Side-chain requirements of a minibinder against the nucleoside diphosphate kinase regulator

The site on the nucleoside diphosphate kinase regulator posed a problem of mixed chemistry. Nonpolar side chains lay among exposed backbone groups and charges of both signs, so a binder had to cover the former without depriving the latter of polar partners. Variants of a 70-residue, two-helix minibinder were compared on this surface. All structures and effects reported here came from computational prediction of the interface, not from measurement.

The target sequence was: MSPNPSTRLPRITVTEPEFESLSRLANAALETLPDVAEELLHELERARIVSEKAAKPDVVRMNSTVLYRQEGGTERRVTLVYPAEADISEGRVSIMTPIGTALIGLGVGQSIAWANRAGKRQQLTVVAVDPPGGNPR

The starting binder sequence was: SEEDDEFKLEQMEANYEYYFRQFLLASRLARRSGGGARRRLLRERATALRAMKLIRRKMKEFMRARRARQ

Predicted structure:
């Protein structure tokens, strides 16, 4: 348990396969990218782990497309992917970035405080989630 | 918009840094390794280097397009 005295972050929800994959990725990155990796592990350690059947379609998972609103009203649509698939020209953002780590496991309507690479603190709110690709037409 | 351009550049920079650090780690570990482990690490290093080069090219293209929009 590691509550920040100045914030109260919601627990993220992940499936067991996502927990295993993200844990492996974050552990492998502890030496190379410790800030992001440690933050991801912190979120995973306190995460609610659910079965695939219990995973709600309105929760951000790997390969979800997320519409979120930042403080100030700006909205962005990104697809959350593993590092090898990242390509911002296609809207694909790596989990191993500050924004990617902030988004994983949030549900529609949930907000979280995060800091960009420059350290500027902002709040974002998830507006919509399209579940991982291919299913709905 | 200028804010969207900054966000996109930030994501490209983060992705470049991820692979740059993977490249440095694989390089360091390969120097201490032999046999199959060394071959695996050199392949990982090569993969990271290719990703870095691709991202740098995309960043240059992005900056060129950004200037043209003025």
């Amino acid at each position: 348990m590691s509550p920040n005295p100045s914030t109260r972050l919601p627990r993220i929800t992940v499936t067991e396969p996502e927990f295993e994959s993200l844990s492996r990725l974050a552990n492998a990155a502890l030496e190379t990218l410790p800030d992001v990796a440690e933050e991801l592990l912190h979120e995973l350690e306190r995460a609610r782990i659910v079965s695939e059947k219990a995973a709600k379609p309105d929760v951000v998972r790997m390969n979800s497309t997320v519409l979120y609103r930042q403080e100030g009203g700006t909205e962005r649509r990104v697809t959350l992917v593993y590092p090898a698939e990242a390509d911002i020209s296609e809207g694909r953002v790596s989990i191993m970035t500050p924004i990617g780590t902030a988004l994983i496991g949030l549900g529609v309507g949930q907000s979280i405080a995060w800091a960009n690479r420059a350290g500027k603190r902002q709040q974002l709110t998830v507006v919509a989630v399209d579940p991982p690709g291919g299913n709905p037409r | 918009s200028e804010e969207d351009d900054e966000f996109k550049l930030e994501q490209m920079e983060a992705n470049y840094e991820y692979y740059f650090r993977q490249f440095l780690l694989a390089s360091r570990l390969a120097r201490r390794s032999g046999g199959g482990a060394r071959r695996r690490l050199l392949r990982e290093r090569a993969t990271a280097l290719r990703a870095m080069k691709l991202i740098r090219r995309k960043m240059k293209e992005f900056m060129r397009a950004r200037r043209a929009r003025q």

Each mutant was made from, and compared with, the best design up to that point, termed the parent sequence. Mutations always refer to the binder.

In R21K/A51H, the original Arg21 on the binder's first helix had hydrogen-bonded to the backbone of target Thr32 and rested against Thr32 and Leu33, while Ala51 on its second helix had no steady contact. The mutant's predicted grip on the target was tighter than before. Lys21 preserved the arginine's contacts, and His51 reached target Ala84. The added packing may explain the gain, although neither mutation was tested alone. Both were carried forward.

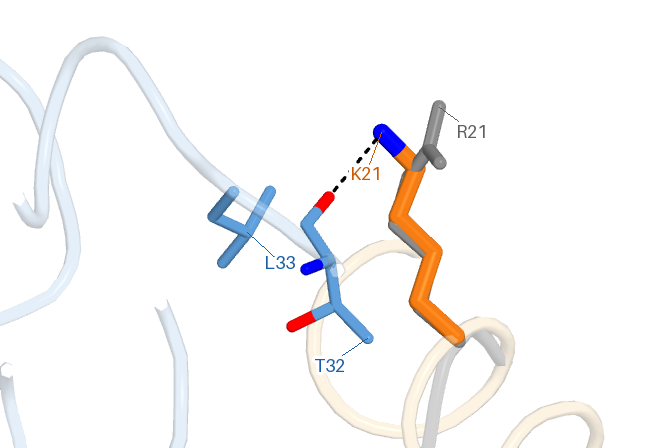
R21K beside target Thr32 and Leu33, with the old side chain in gray, the new one in orange and target residues in blue. Each close-up shows one of several predicted models, with close polar atoms joined by dashes; the description keeps to bonds found in a majority of the models.

Q11Y/Y19F replaced a glutamine lying against target Ile88 and Val93, and a tyrosine that touched target Pro83 and hydrogen-bonded to the backbone of Pro83 and Ala84. A large impairment of predicted binding followed. Tyr11 added contact with target Thr97, Phe19 met Pro83 and Ala84 without the hydrogen bonds, and binder Phe7 lost target Val78. A bulky ring at position 11 may have disturbed the seating of the helix, but its effect was not separated from that of the missing hydroxyl at position 19.

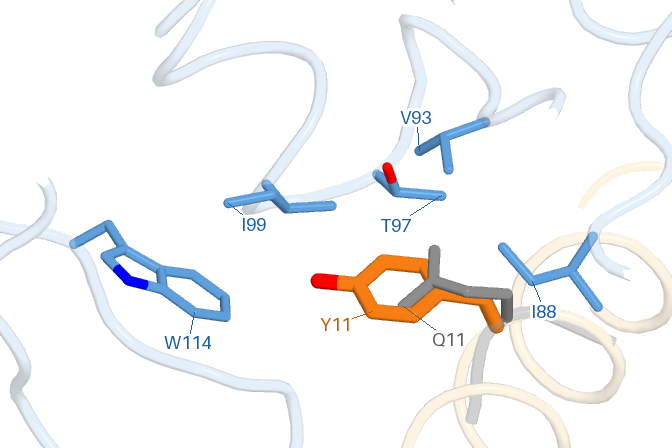
Q11Y among target Ile88, Val93, Thr97, Ile99 and Trp114.

D4Y/L25A altered an aspartate that formed a salt bridge with target Arg76 and a leucine that touched target Thr32. The pair was computed to be strongly affinity-reducing. The mutant could not be placed reliably on the target, leaving its contacts unknown. Weakening two widely spaced attachments of the first helix at once was a plausible cause.

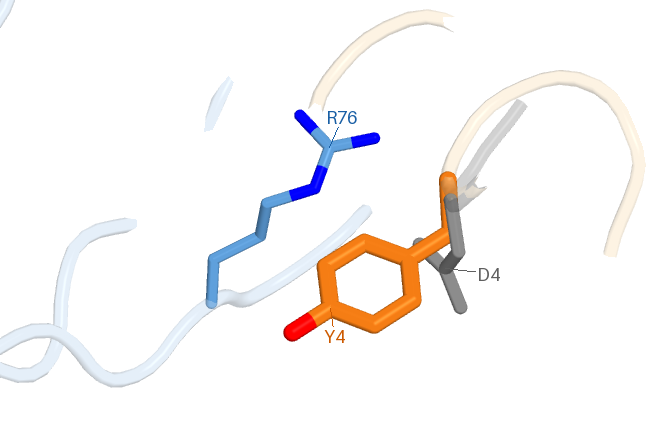
D4Y beside target Arg76.

D4Q/A14K changed the same aspartate together with Ala14, which lay against target Arg117. The modelled hold on the target was far looser. The binder adopted a different pose, in which neither new residue found a steady partner. Glutamine lacked the charge to pair with target Arg76, and lysine may have been repelled by Arg117, so either could have contributed.

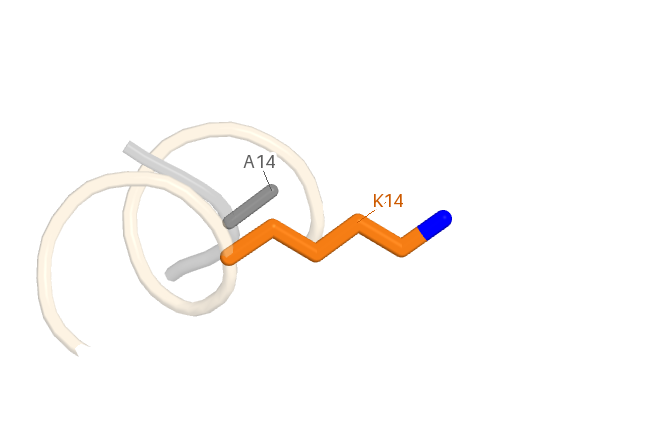
A14K, with the old binder laid onto the new pose and no target residue near enough to be drawn.

In K8Y/E10D, the lysine had touched target Ile88, and the glutamate had lain along target Arg117 and hydrogen-bonded to its backbone. The predicted consequence was impaired binding. Tyr8 still met Ile88, while Asp10 exchanged the backbone bond for a salt bridge with Arg117. The shorter acid may have reached the backbone less easily, or the ring may have fitted less well than a flexible lysine.

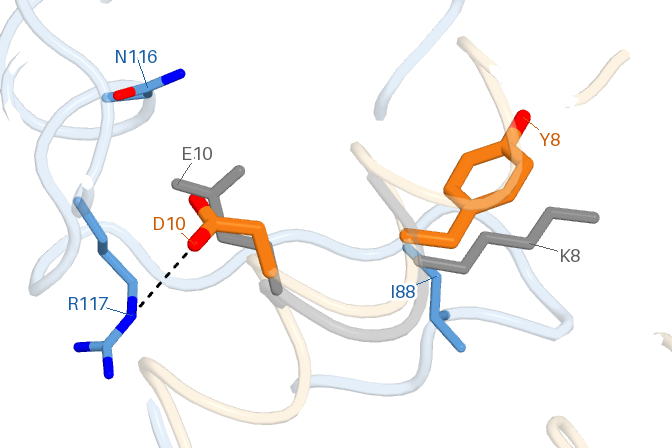
E10D and K8Y with target Ile88, Asn116 and Arg117.

A14M/L54R replaced the alanine next to target Arg117 and a second-helix leucine that had no regular partner on the target. The prediction classed the pair as affinity-enhancing. Met14 extended to target Thr97 and Pro98 while still touching Arg117, and Arg54 hydrogen-bonded to the backbone of target Ala86. A flexible nonpolar chain and a long hydrogen-bond donor apparently engaged enough new surface to outweigh the loss of binder Glu10's backbone bond to Arg117. Both mutations entered the parent sequence.

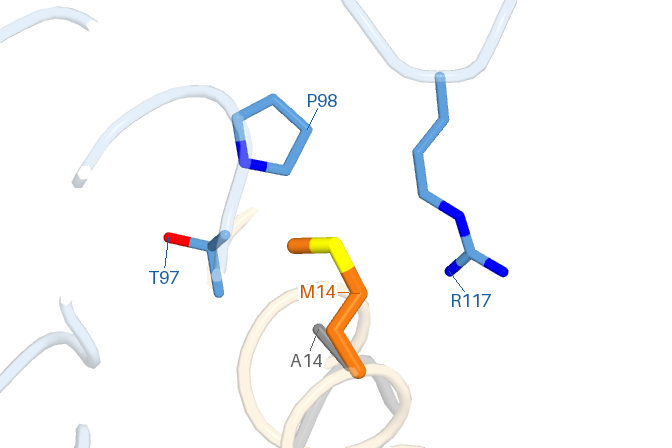
A14M with target Thr97, Pro98 and Arg117.

K8R/L25F enlarged the residues that touched target Ile88 and Thr32, respectively. The mutant was expected to grip more loosely than the parent sequence. Arg8 stayed on Ile88 and Phe25 covered target Glu31 and Thr32, but the salt bridge from binder Arg28 to Glu31 disappeared. The ring may have gained its contact at the expense of that ion pair.

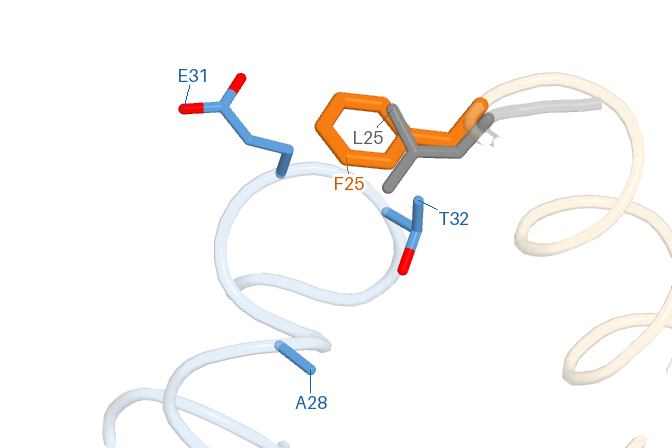
L25F near target Ala28, Glu31 and Thr32.

E10D/K58R conserved the charges of a glutamate resting on target Arg117 and a lysine paired with target Asp87. Essentially no net effect on computed binding followed, and the parent sequence was retained. Asp10 still touched Arg117, which binder Glu13 now also met, and Arg58 kept the salt bridge with some added packing. Charge may have mattered more than shape here, although opposing effects could have cancelled.

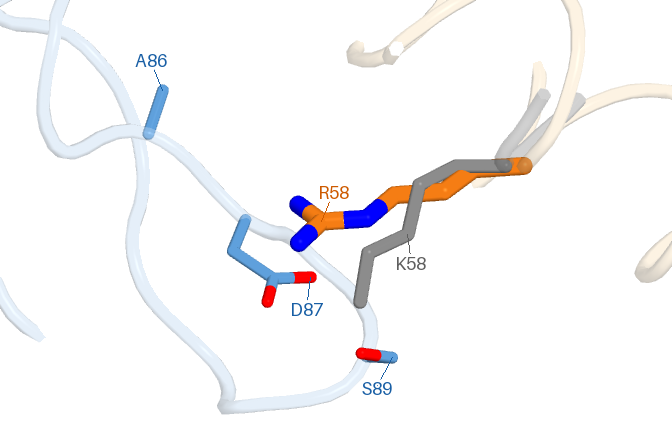
K58R near target Ala86, Asp87 and Ser89.

F7D/Y18V exchanged two aromatic residues, the phenylalanine lying against target Arg76 and the tyrosine against target Leu33, Pro83 and Met96. The combination was predicted to reduce affinity greatly. No dependable bound arrangement emerged. Loss of broad ring surfaces was a likely cause, and any attraction between the new aspartate and Arg76 seemed insufficient to compensate.

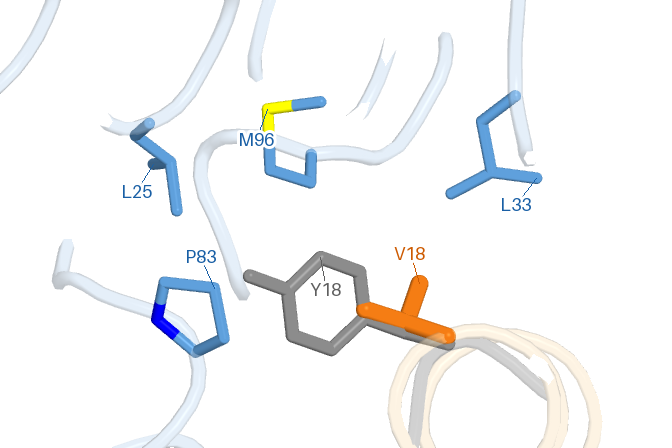
Y18V, laid onto the earlier design's pose, with target Leu25, Leu33, Pro83 and Met96.

E10I/K21I substituted isoleucine for the glutamate beside target Arg117 and for the lysine bonded to the backbone of target Thr32. The predicted grip was much looser than before. The binder's position was again uncertain, but isoleucine could offer neither a complementary charge nor a side-chain hydrogen bond, which suggested that at least one of these positions needed a polar group.

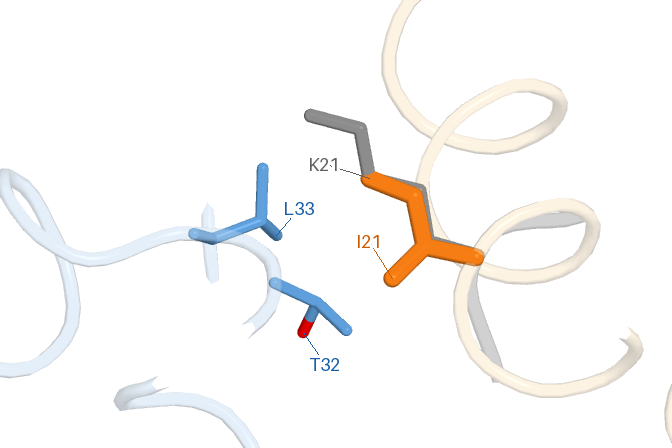
K21I, laid onto the earlier design's pose, with target Thr32 and Leu33.

K8R/K58A changed the lysine on target Ile88 and the lysine bridging to target Asp87. The modelled result was an impairment of binding. Arg8 maintained its contact and binder Asn15 gained a hydrogen bond to the backbone of target Pro83, but Ala58 had no steady partner. The missing salt bridge offered a simple explanation, though Arg8 had now appeared in two poorer mutants and could have shared responsibility.

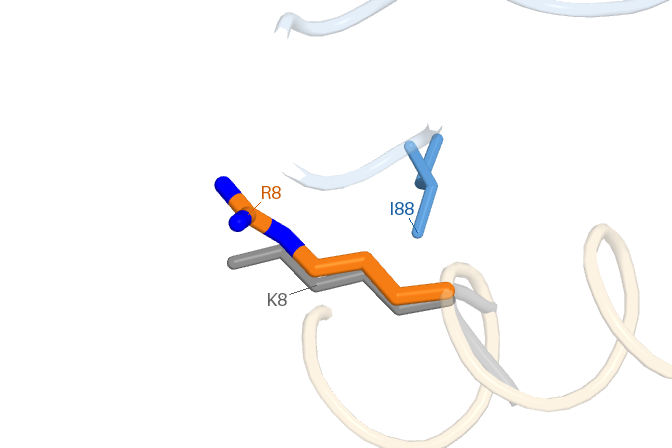
K8R beside target Ile88.

Y19F/F20R involved the tyrosine bonded to the backbone of target Pro83 and Ala84, and an adjacent phenylalanine without lasting target contact. This pair was computed to enhance affinity. Phe19 lay against Pro83 and Ala84, whose backbones now bonded to binder Asn15 and Arg54, respectively. Arg20 found no steady partner, and binder Met14 lost contact with target Arg117. Other side chains thus seemed to assume the hydroxyl's role, while arginine may have suited a position outside the interface. The two contributions were not separated, and both mutations joined the parent sequence.

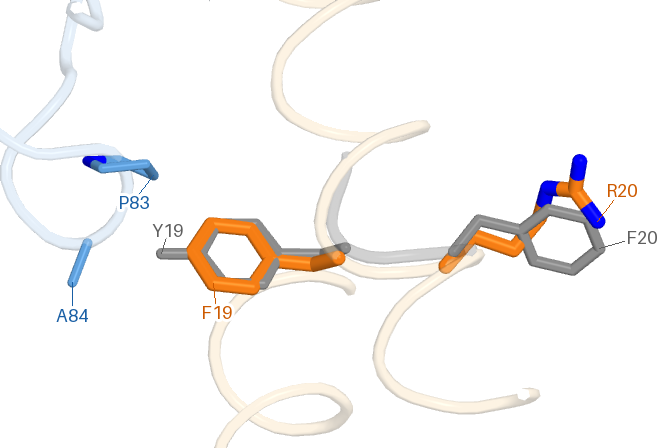
Y19F and F20R with target Pro83 and Ala84.

In E10A/Y18T, the glutamate had by now formed a salt bridge with target Arg117, and the tyrosine had contacted target Leu25, Leu33, Pro83 and Met96. The mutant's computed hold was far weaker. Ala10 touched Arg117 without pairing charges, Thr18 retained only Leu33, and binder Asn15 lost its backbone bond. As with valine earlier, a small branched residue probably could not fill the ring's place, although the lost charge may also have mattered.

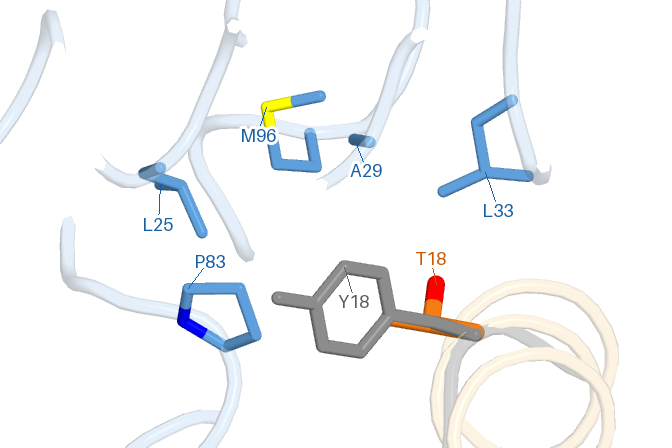
Y18T among target Leu25, Ala29, Leu33, Pro83 and Met96.

K21I/R54E replaced two donors to the target backbone, the lysine at Thr32 and the arginine at Ala84 and Ala86. What followed was a severe impairment of predicted binding. Ile21 touched target Thr32 and Leu33 without a hydrogen bond, Glu54 made no persistent contact, and binder Arg28 lost its salt bridge to target Glu31. Neither new side chain could donate to a backbone carbonyl, which probably accounted for much of the loss.

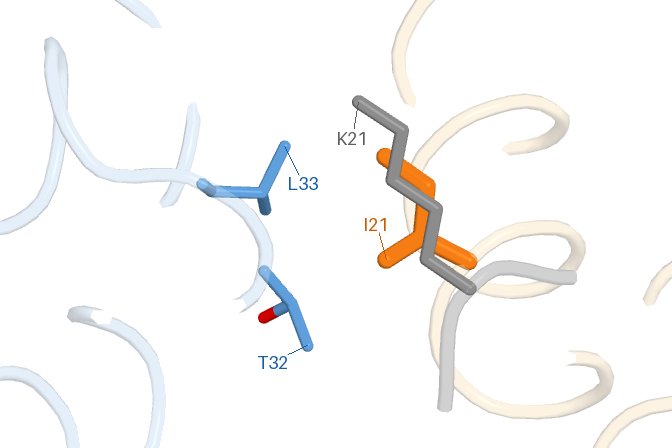
K21I beside target Thr32 and Leu33.

F19I/L25F changed the ring on target Pro83 and Ala84 and a leucine that now only grazed target Ala28 and Glu31. The prediction marked the pair as strongly affinity-reducing. Phe25 met target Glu31 and Thr32, and binder Lys21 gained target Leu33, but Ile19 had no steady contact. Binder Asn15 lost its bond to Pro83, and binder His51 and Arg54 both lost Ala84, suggesting that the ring at position 19 had supported the contacts around it.

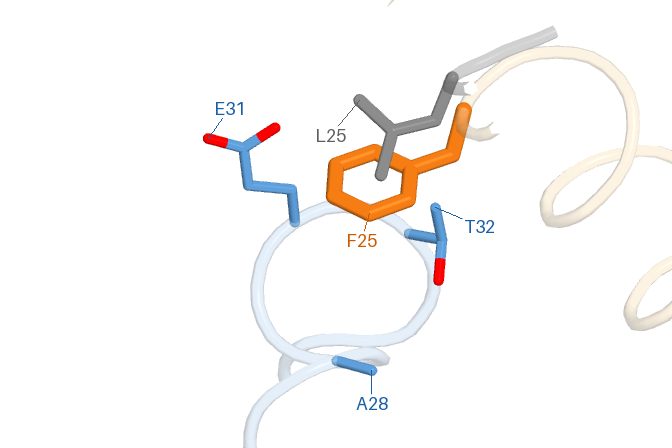
L25F with target Ala28, Glu31 and Thr32.

F19V/K21N shortened the same ring-bearing residue on target Pro83 and Ala84, along with the lysine bonded to target Thr32. The predicted grip was looser than that of the parent sequence. Val19 lacked a steady partner, Asn21 touched Thr32 without the hydrogen bond, and binder Asn15 and Arg54 lost their bonds to the target backbone. Both replacements were probably too short. New contacts from binder Phe7 to target Ile99, and from binder Glu10 and Met14 to target Arg117, may have limited the damage.

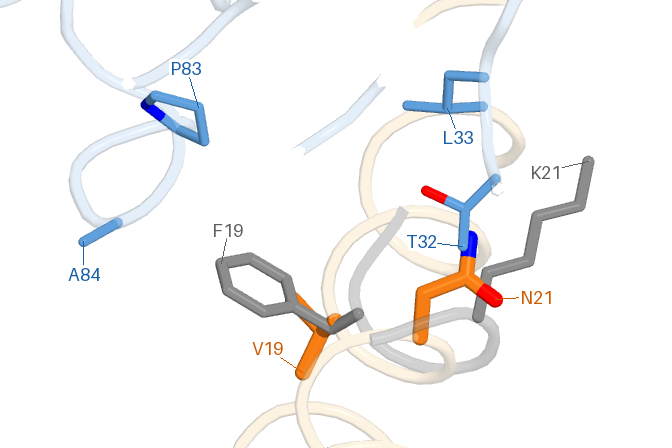
K21N and F19V with target Thr32, Leu33, Pro83 and Ala84.

The best design overall was therefore the Y19F/F20R mutant, which carried A14M/Y19F/F20R/R21K/A51H/L54R relative to the start. It was predicted to bind far better than the starting binder, and its interface was modelled with confidence.

Its sequence was: SEEDDEFKLEQMEMNYEYFRKQFLLASRLARRSGGGARRRLLRERATALRHMKRIRRKMKEFMRARRARQ

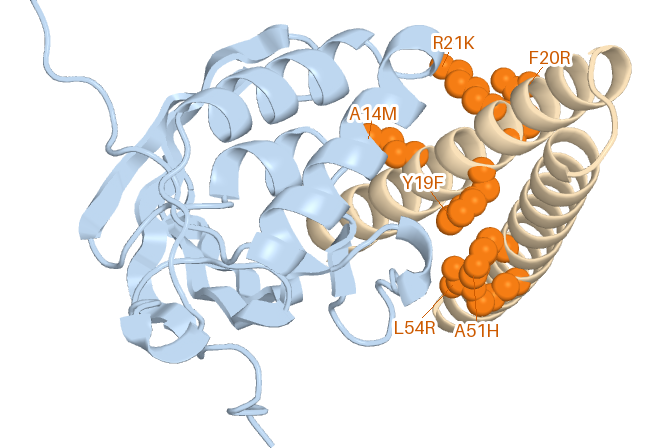
The whole final complex, with the target in pale blue, the binder in pale orange and side chains that differ from the start as orange spheres.

Because the mutations came in pairs, preferences at single positions remained inferences. The predictions favored a largely nonpolar center on the binder's first helix: a large aromatic residue at position 18 against target Leu25, Leu33, Pro83 and Met96, another ring at 19 on target Pro83 and Ala84, and a flexible methionine at 14 reaching target Thr97 and Pro98. Around this center they favored hydrogen-bond donors to the target backbone, with binder Asn15 directed at Pro83, Lys21 at Thr32, and Arg54 at Ala84 and Ala86, alongside His51 resting on Ala84. Complementary charges completed the interface, pairing binder Asp4 with target Arg76, binder Glu10 and Glu13 with target Arg117, binder Arg28 with target Glu31, and binder Lys58 with target Asp87.

The predictions disfavored mutants that put small branched residues at binder positions 18 or 19, removed backbone-binding donors or salt bridges, or placed a positive charge at 14. Greater bulk at 8, 11 or 25 also appeared only in poorer mutants. Added contact tended to improve predicted binding where it reached unused target surface while leaving most of the surrounding polar interactions in place.